Designing a minibinder against a fungal t-SNARE domain

The surface this binder covers is a long strip formed by neighbouring helices of the target, a t-SNARE coiled-coil homology domain-containing protein from Pucciniomycotina. Small alanines and serines lie along it among larger hydrophobic side chains, threonines and charged residues. The binder has 70 residues in two helices, and its second helix runs along the strip.

Target sequence: MDEDPRQRQRGAMDDEDEEVEAIKHQIRFTKQETVGSSRNALRIAREAEETARNTMNRLVDQSDRLANADNHLDLAKSHASRADDQQKEIVALNRSIFRPNITFNKKGKRDAEEQRILNRHQEEKEEREEVRRQQMESRERASGAMRAMDEAPKQGGLRSRLAEKSRYQFENTASDDELENELDDNMDEIAGVTSRLNMMSRTMGDEIQSQNKKLDSMTAKTDKLDSRIYGQTERLKRIK

Starting binder: EEEEEEEEEEDEELLAEIDELEEEVEKVLAKTSDPGAAELLRQVIALLRAIREILKKRLAEYRRRRRIRR

Predicted structure:
Amino acid sequence: MDEDPRQRQRGAMDDEDEEVEAIKHQIRFTKQETVGSSRNALRIAREAEETARNTMNRLVDQSDRLANADNHLDLAKSHASRADDQQKEIVALNRSIFRPNITFNKKGKRDAEEQRILNRHQEEKEEREEVRRQQMESRERASGAMRAMDEAPKQGGLRSRLAEKSRYQFENTASDDELENELDDNMDEIAGVTSRLNMMSRTMGDEIQSQNKKLDSMTAKTDKLDSRIYGQTERLKRIK
Amino acid sequence: EEEEEEEEEEDEELLAEIDELEEEVEKVLAKTSDPGAAELLRQVIALLRAIREILKKRLAEYRRRRRIRR
């Protein structure tokens, strides 16, 4: 008659064994929470990447609209200058009809006026060319950032360290394999998106700074144009 | 043992890098007037905070594993 094999184990365990099992259970539960946190981070990362693409596209469109508005201000400034010149001719013509006015150097005066108009036109052309150059630089920055988002290889920095740590440290029990695999996948994707968002944030900062400088220049042009229009309005009142 | 201690130290370094990056993004956000860029920068801050929470939980895991070894 053989001995019953169920002995030796009962009563040999103590409170340390129960504490170890409780800690192991807590580790599994905490790992589930960590996977949940990684799902939330991945959701936020994907939303931020979509926002980054939409924002870069809008910044390019805003840069184009600022350049168009600046061109219209330059054209209005040029038309105001021509209207001022036409006012002076109307006043001179009225003086020769009602109060004769003899001008001995009419060719020289006309040549000087023409040169002033040509110099002004050249300055306005140079301003438009600078705006176009800044627009092209803005488009190249945005296009480069969007290309980098689509074509960037995985980098070794924060992304690689997060992924390696997730896989390396929690291979303590076989029952956790699916959770560790999901955490690894999520951390890899989060790291990739984070790297692309960091690059995009730098590019957006540069573009916003460029647009702020352009807005300051346009404000100065607007103030000068208001002053010119006011002067023309007062001169026209004198003709009547 | 030594590997876990080294990785705990690396996670603490990563937390410090994340804190520095969040501070830099907050500085850019304070200067940003574009609504879309501001929304993006807020989403980046939220992401960095979520990553910080993941790393804090990993640090707590290291501490629990040390208690088992005692």
């Amino acid at each position: 008659m053989d001995e019953d094999p169920r002995q030796r184990q009962r009563g040999a365990m103590d409170d340390e064994d129960e504490e170890v099992e409780a800690i192991k259970h807590q580790i599994r539960f905490t790992k589930q929470e960590t996977v949940g946190s990684s799902r939330n981070a991945l959701r936020i990362a994907r939303e931020a990447e979509e926002t980054a693409r939409n924002t870069m596209n809008r910044l390019v469109d805003q840069s184009d609209r600022l350049a168009n508005a600046d061109n219209h201000l330059d054209l209005a400034k040029s038309h105001a200058s021509r209207a001022d010149d036409q006012q002076k001719e109307i006043v001179a013509l009225n003086r020769s009809i009602f109060r004769p006015n003899i001008t001995f150097n009419k060719k020289g005066k006309r040549d000087a006026e023409e040169q002033r108009i040509l110099n002004r036109h050249q300055e306005e052309k140079e301003e438009r060319e600078e705006v176009r150059r800044q627009q092209m630089e803005s488009r190249e920055r945005a296009s480069g950032a969007m290309r980098a988002m689509d074509e960037a290889p995985k980098q070794g920095g924060l992304r690689s360290r997060l992924a390696e740590k997730s896989r390396y440290q929690f291979e303590n029990t076989a029952s956790d394999d699916e959770l560790e695999n999901e955490l690894d996948d999520n951390m890899d994707e989060i790291a990739g998106v984070t790297s692309r968002l960091n690059m995009m944030s730098r590019t957006m900062g540069d573009e916003i700074q460029s647009q702020n400088k352009k807005l300051d220049s346009m404000t100065a042009k607007t103030d000068k144009l208001d002053s010119r229009i006011y002067g023309q309005t007062e001169r026209l009142k004198r003709i009547k | 043992e030594e590997e876990e201690e080294e990785e705990e130290e690396e996670d603490e370094e990563l937390l410090a890098e994340i804190d520095e990056l969040e501070e830099e993004v907050e500085k850019v956000l304070a200067k940003t007037s574009d609504p879309g860029a501001a929304e993006l920068l807020r989403q980046v801050i939220a992401l960095l905070r979520a990553i910080r929470e993941i790393l804090k939980k990993r640090l707590a895991e290291y501490r629990r594993r040390r208690r088992i070894r005692r």

All structures and binding outcomes here are computer predictions, not measurements. Each round applies changes to the binder that ranks best so far, called the incumbent.

Round 1 makes K57L+R64L, and the prediction is strongly affinity-enhancing. Both positions are on the second helix, where the binder's K57 and R64 make hydrogen bonds to target S37 and T30, respectively. The leucines give up those bonds: L57 lies against target T30, E33 and T34, and L64 against target I23, Q26 and I27. Compact hydrophobic side chains plausibly suit this stretch better than flexible, charged ones, though we cannot divide the credit. Both changes are carried forward.

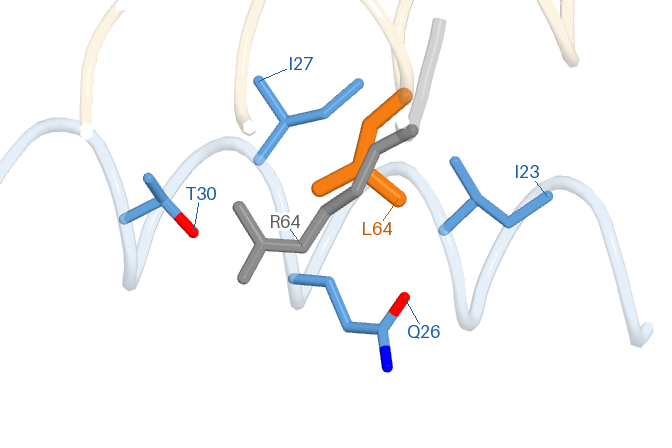
R64L beside target I23, Q26, I27 and T30, with the old side chain gray, the new one orange and the target's residues blue. Throughout, dashed lines are the polar contacts of just the one model drawn; the text goes by what most predictions agree on, which may be fewer bonds.

Round 2 tries L40F+I54V, and predicted affinity improves. Near the start of the second helix, the binder's L40 touches target A48, T51 and A52. Phenylalanine keeps both alanines and reaches target L197, M200, S201 and M204, so the ring bridges two target helices. The binder's V54 meets target S37, S38 and M187, just as isoleucine does. The contacts point to F40 as the likelier contributor, and the pair joins the incumbent.

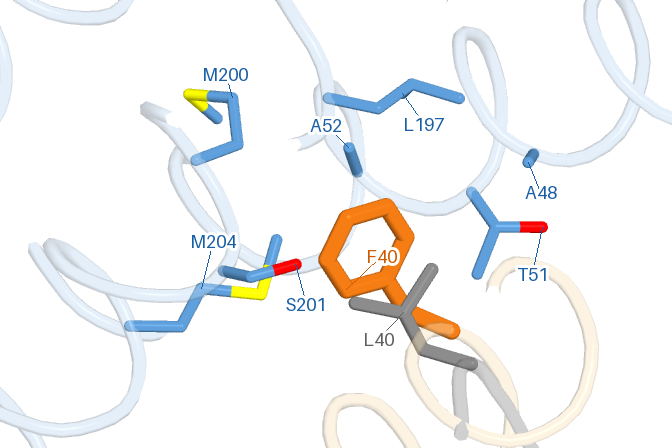
L40F among target A48, T51, A52, L197, M200, S201 and M204.

Round 3 brings E7V+A37Y+I51W+L64S, and against the incumbent this variant loses heavily on predicted affinity. No reliable bound arrangement emerges, so we can only reason from the old contacts. The binder's I51 rests on target I190, where tryptophan may be too bulky, and serine would remove most of L64's hydrophobic surface. Binder A37 only grazes the target and E7 has no stable contact. No single change can be blamed.

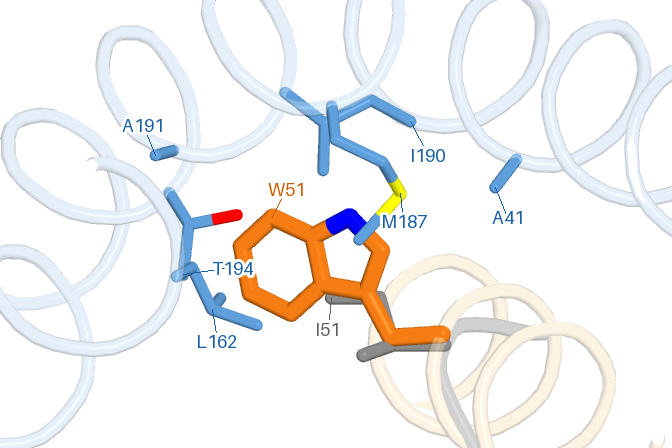
I51W, with the variant laid onto the earlier design's pose, near target A41, M187, I190 and T194.

In round 4, the sequence containing A37K+L57A is predicted to bind much more loosely. The binder's K37 reaches target M204 and I208, which alanine only brushes, but it brings a charge to hydrophobic neighbours. Binder A57 keeps target T34 and loses T30 and E33. Either the misplaced charge or the reduced packing could account for the drop.

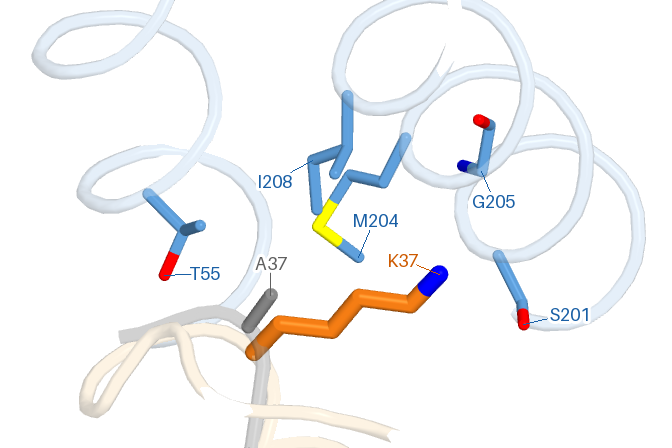
A37K near target S201, M204, G205 and I208.

In round 5, with L14V+F40M+E61Q+L64V in place, the binder is expected to fall far short of the incumbent. The model cannot place it with confidence. The changes remove the F40 ring, shorten L64 and neutralize the binder's E61, which forms a salt bridge with target K31 in the incumbent. Binder L14 has no lasting contact to lose. Weakening three contact points together may be too much.

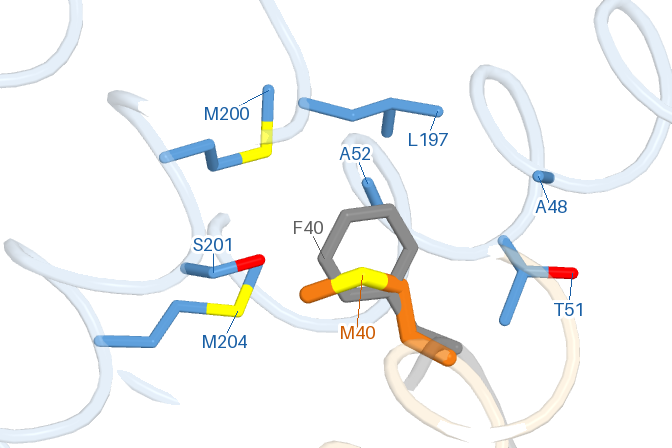
F40M with target A48, A52, L197, M200 and M204.

Round 6 makes L14Y+F40I, and the prediction is affinity-reducing. On the binder's first helix, Y14 finds new contacts with target L158, R161 and L162. Binder I40 touches target T51, A52, T55 and M204 but loses A48, L197, M200 and S201, and the backbone hydrogen bond from binder G36 to target T55 disappears. A short, branched side chain probably spans this site less well than the ring.

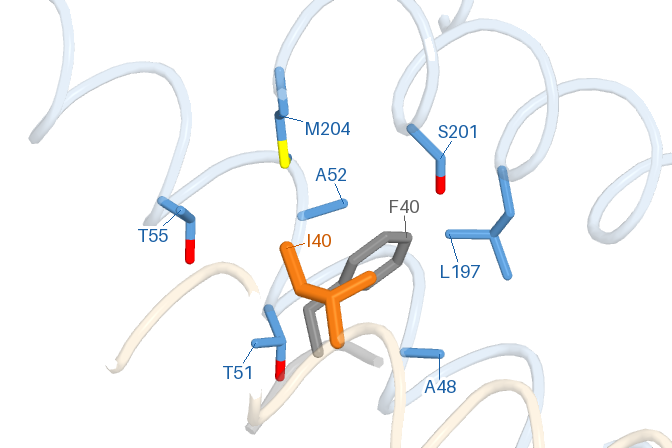
I40 replacing F40 among target A48, T51, A52, T55, L197 and M204.

Round 7 tries E8Q+D11G+E17R+E61Y, and predicted affinity worsens sharply. The first three positions make no regular contact with the target before or after. The binder's Y61 still lies against target I27 and K31 but cannot form glutamate's salt bridge. That loss may matter, as may removing four negative charges or adding a flexible glycine. The contacts alone do not explain so large a drop.

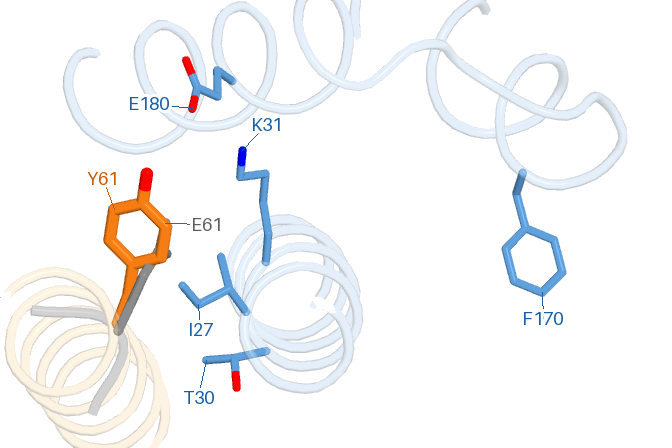
E61Y near target I27, T30, K31 and E180.

Round 8 brings E17M+V54F+E61N+R65N, and against the incumbent the variant loses badly on predicted affinity. It has no dependable modelled position on the target. The binder's V54 sits against target S37, S38 and M187, a spot that a ring might overfill. Binder N61 lacks the charge to pair with target K31, while N65 replaces an arginine that touches target I27 and lies near K31's like charge. Binder position 17 is off the interface in the incumbent.

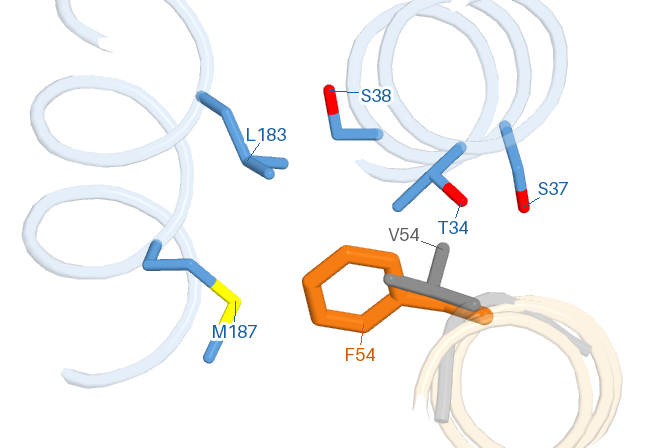
V54F beside target T34, S37, S38, L183 and M187.

In round 9, the sequence containing E61F+I68W is predicted to bind more loosely. The binder's F61 retains target I27 and K31 without the salt bridge. Near the helix end, binder W68 adds target V20 to the I23 and K24 that isoleucine touches, but binder L64 loses target I23 and L57 loses target T30. The rings may disturb their neighbours' fit, and the missing charge pair may add to the cost.

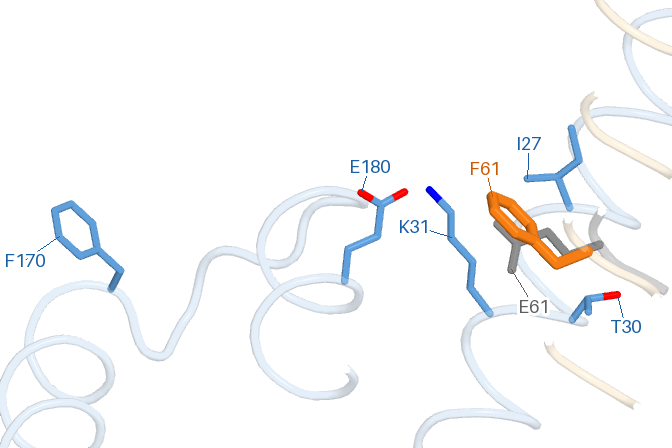
E61F near target I27, T30, K31 and E180.

In round 10, with E10D+Q43R+A46P+R67H in place, the binder is expected to underperform the incumbent by a wide margin. Binder R43 keeps glutamine's hydrogen bond to target T51 but loses target A48. Binder H67 trades a salt bridge with target E19 for a hydrogen bond, and D10 stays clear of the target. Binder P46 loses alanine's faint contact with target I44. Proline lacks the backbone NH that a helix needs, so placing it within the main binding helix makes it a likely suspect.

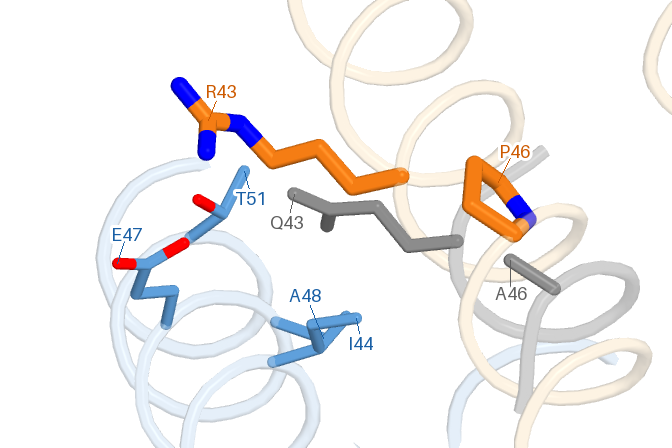
Q43R and A46P near target I44, E47, A48 and T51.

Round 11 makes G36Q+L64W, and the prediction is affinity-reducing. The binder's Q36 touches target T55 and hydrogen-bonds to target R58, but glycine's backbone bond to T55 is gone. Binder W64 meets target I23, Q26 and I27, the same residues as leucine, so its bulk brings no new partner. Glycine may let the start of the helix approach more closely, though either change could be responsible.

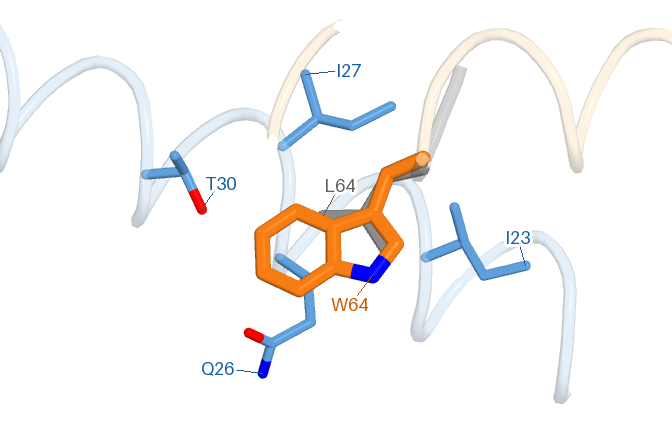
L64W against target I23, Q26, I27 and T30.

Round 12 tries E7Q+L64F, and predicted affinity worsens. The binder's Q7 gains a contact with target Y168, while F64 keeps target Q26 and I27 but loses I23. Serine, valine, tryptophan and phenylalanine at binder position 64 have now all appeared in losing variants. This suggests that leucine's size and shape fit well, although each substitute comes with other changes.

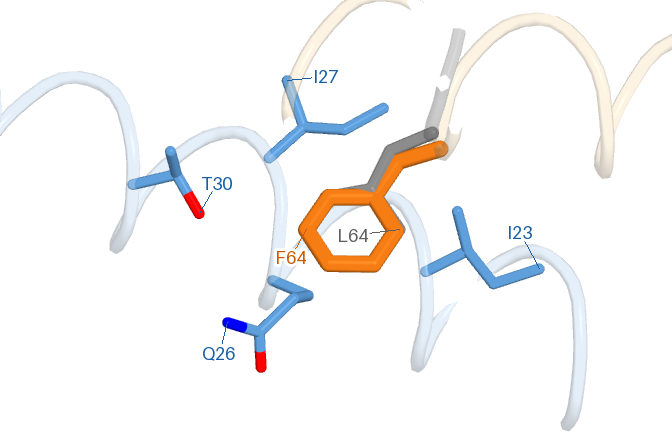
L64F against target I23, Q26, I27 and T30.

Round 13 brings E10D+S33D+F40Q+Y62H, and against the incumbent the variant loses on predicted affinity. The binder's Q40 hydrogen-bonds to the backbone of target A52 but gives up the ring's other partners. Binder D34 also loses its salt bridge with target R58, and binder G36 its bond to target T55. In the binder's loop, D33 loses serine's light touch on target I208 and N212, while D10 and H62 make little or no contact. A polar side chain seems a poor substitute for the bridging ring.

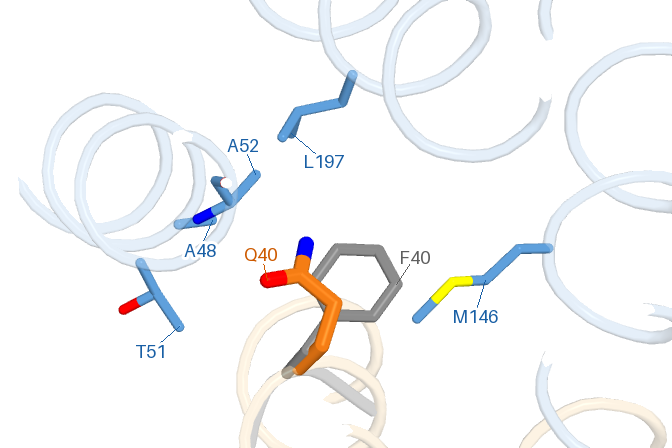
F40Q, with the old binder laid onto the new pose, near target A48, T51, A52, M146 and L197.

In round 14, the sequence containing E10R+V28A+A37F+V54T is predicted to bind more tightly. The binder's F37 lies across target S201, M204, G205 and I208, covering a patch that alanine hardly reaches. Target G205 has no side chain, which plausibly leaves room for a ring. Binder T54 is about the size of valine but carries a hydroxyl. It gives up target M187 and forms hydrogen bonds to target S37 and the backbone of S38. Binder positions 10 and 28 remain off the interface, so F37 and T54 are the likely contributors, though neither is tested alone. All four changes enter the incumbent.

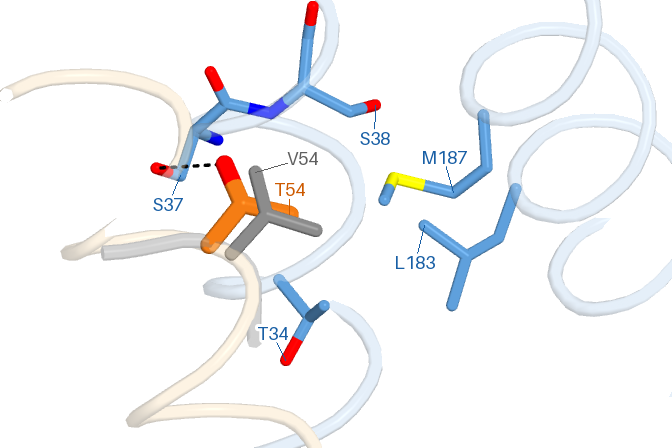
V54T beside target T34, S37, S38, L183 and M187.

In round 15, with L15V+A60K in place, the binder is expected to roughly match the incumbent. Binder position 15 makes no persistent contact with either side chain. Binder K60 leans on target T30, which alanine only skims, but the added contact brings no clear predicted gain. The incumbent stays.

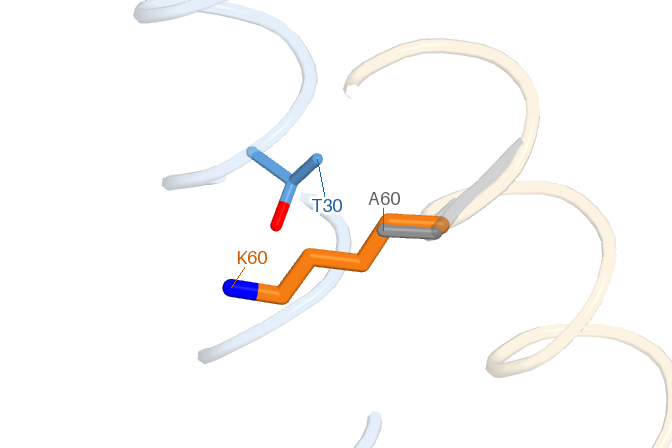
A60K next to target T30.

Round 16 makes R65K+I68L, and the prediction is about affinity-neutral. The binder's K65 keeps arginine's contact with target I27, remains near the like charge of target K31, and adds a salt bridge with target E180. Binder L68 adds target V20 to I23 and K24. These positions appear to tolerate similar side chains, and the incumbent is retained.

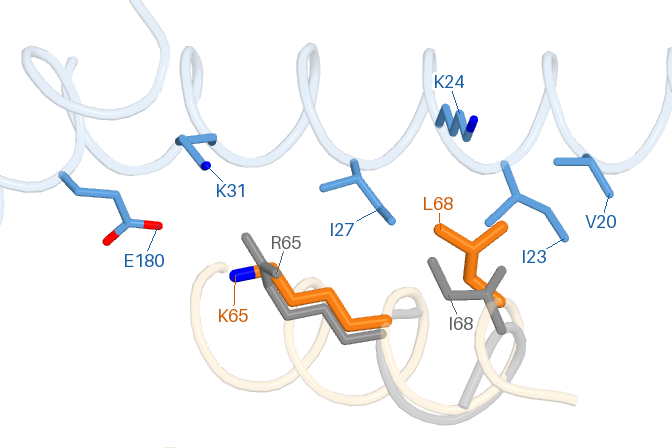
I68L and R65K with target V20, I23, K24, I27, K31 and E180.

The best design overall comes from round 14 and carries E10R+V28A+A37F+L40F+I54T+K57L+R64L relative to the start. It ranks far above the starting binder in predicted affinity, and its interface is modelled with confidence.

Final binder: EEEEEEEEERDEELLAEIDELEEEVEKALAKTSDPGFAEFLRQVIALLRAIRETLKLRLAEYRLRRRIRR

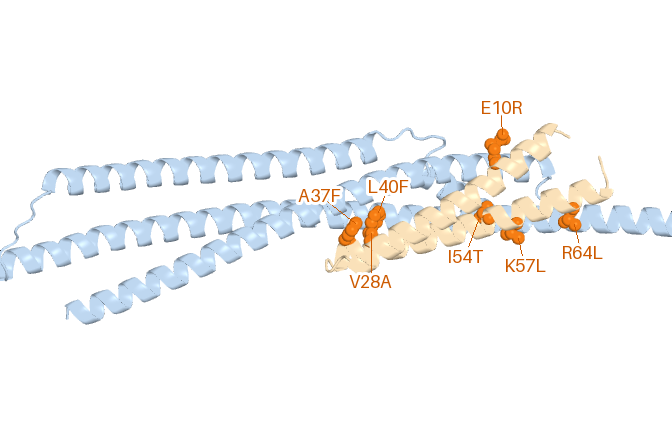
The whole final complex, with the target pale blue, the binder pale orange and the side chains that differ from the start as orange spheres.

For this target, the predictions favor an unbroken helix with hydrophobic side chains sized to each site. At one end, they favor phenylalanines at binder positions 37 and 40, the first covering target M204, G205 and I208 and the second bridging target A48 and A52 to L197 and M204. In the middle, the binder's L47, A50 and I51 rest against target A41, A45 and I190, and position 54 appears to suit a small side chain, with threonine able to bond to target S37 and S38. Farther along, they favor leucines at binder positions 57 and 64, the former on target E33 and T34 and the latter on target I23, Q26 and I27.

The favored design also keeps its polar links: binder D34 to target R58, the binder G36 backbone to target T55, binder Q43 to target T51, and binder E61 to target K31. Every variant that replaces E61 ranks lower. The predictions argue against proline within the binding helix, lysine at binder position 37, losing the ring at 40, shrinking the leucines at 57 and 64, and aromatic bulk at 51, 54 or 64. Since every round combines changes, these preferences are inferences about each position.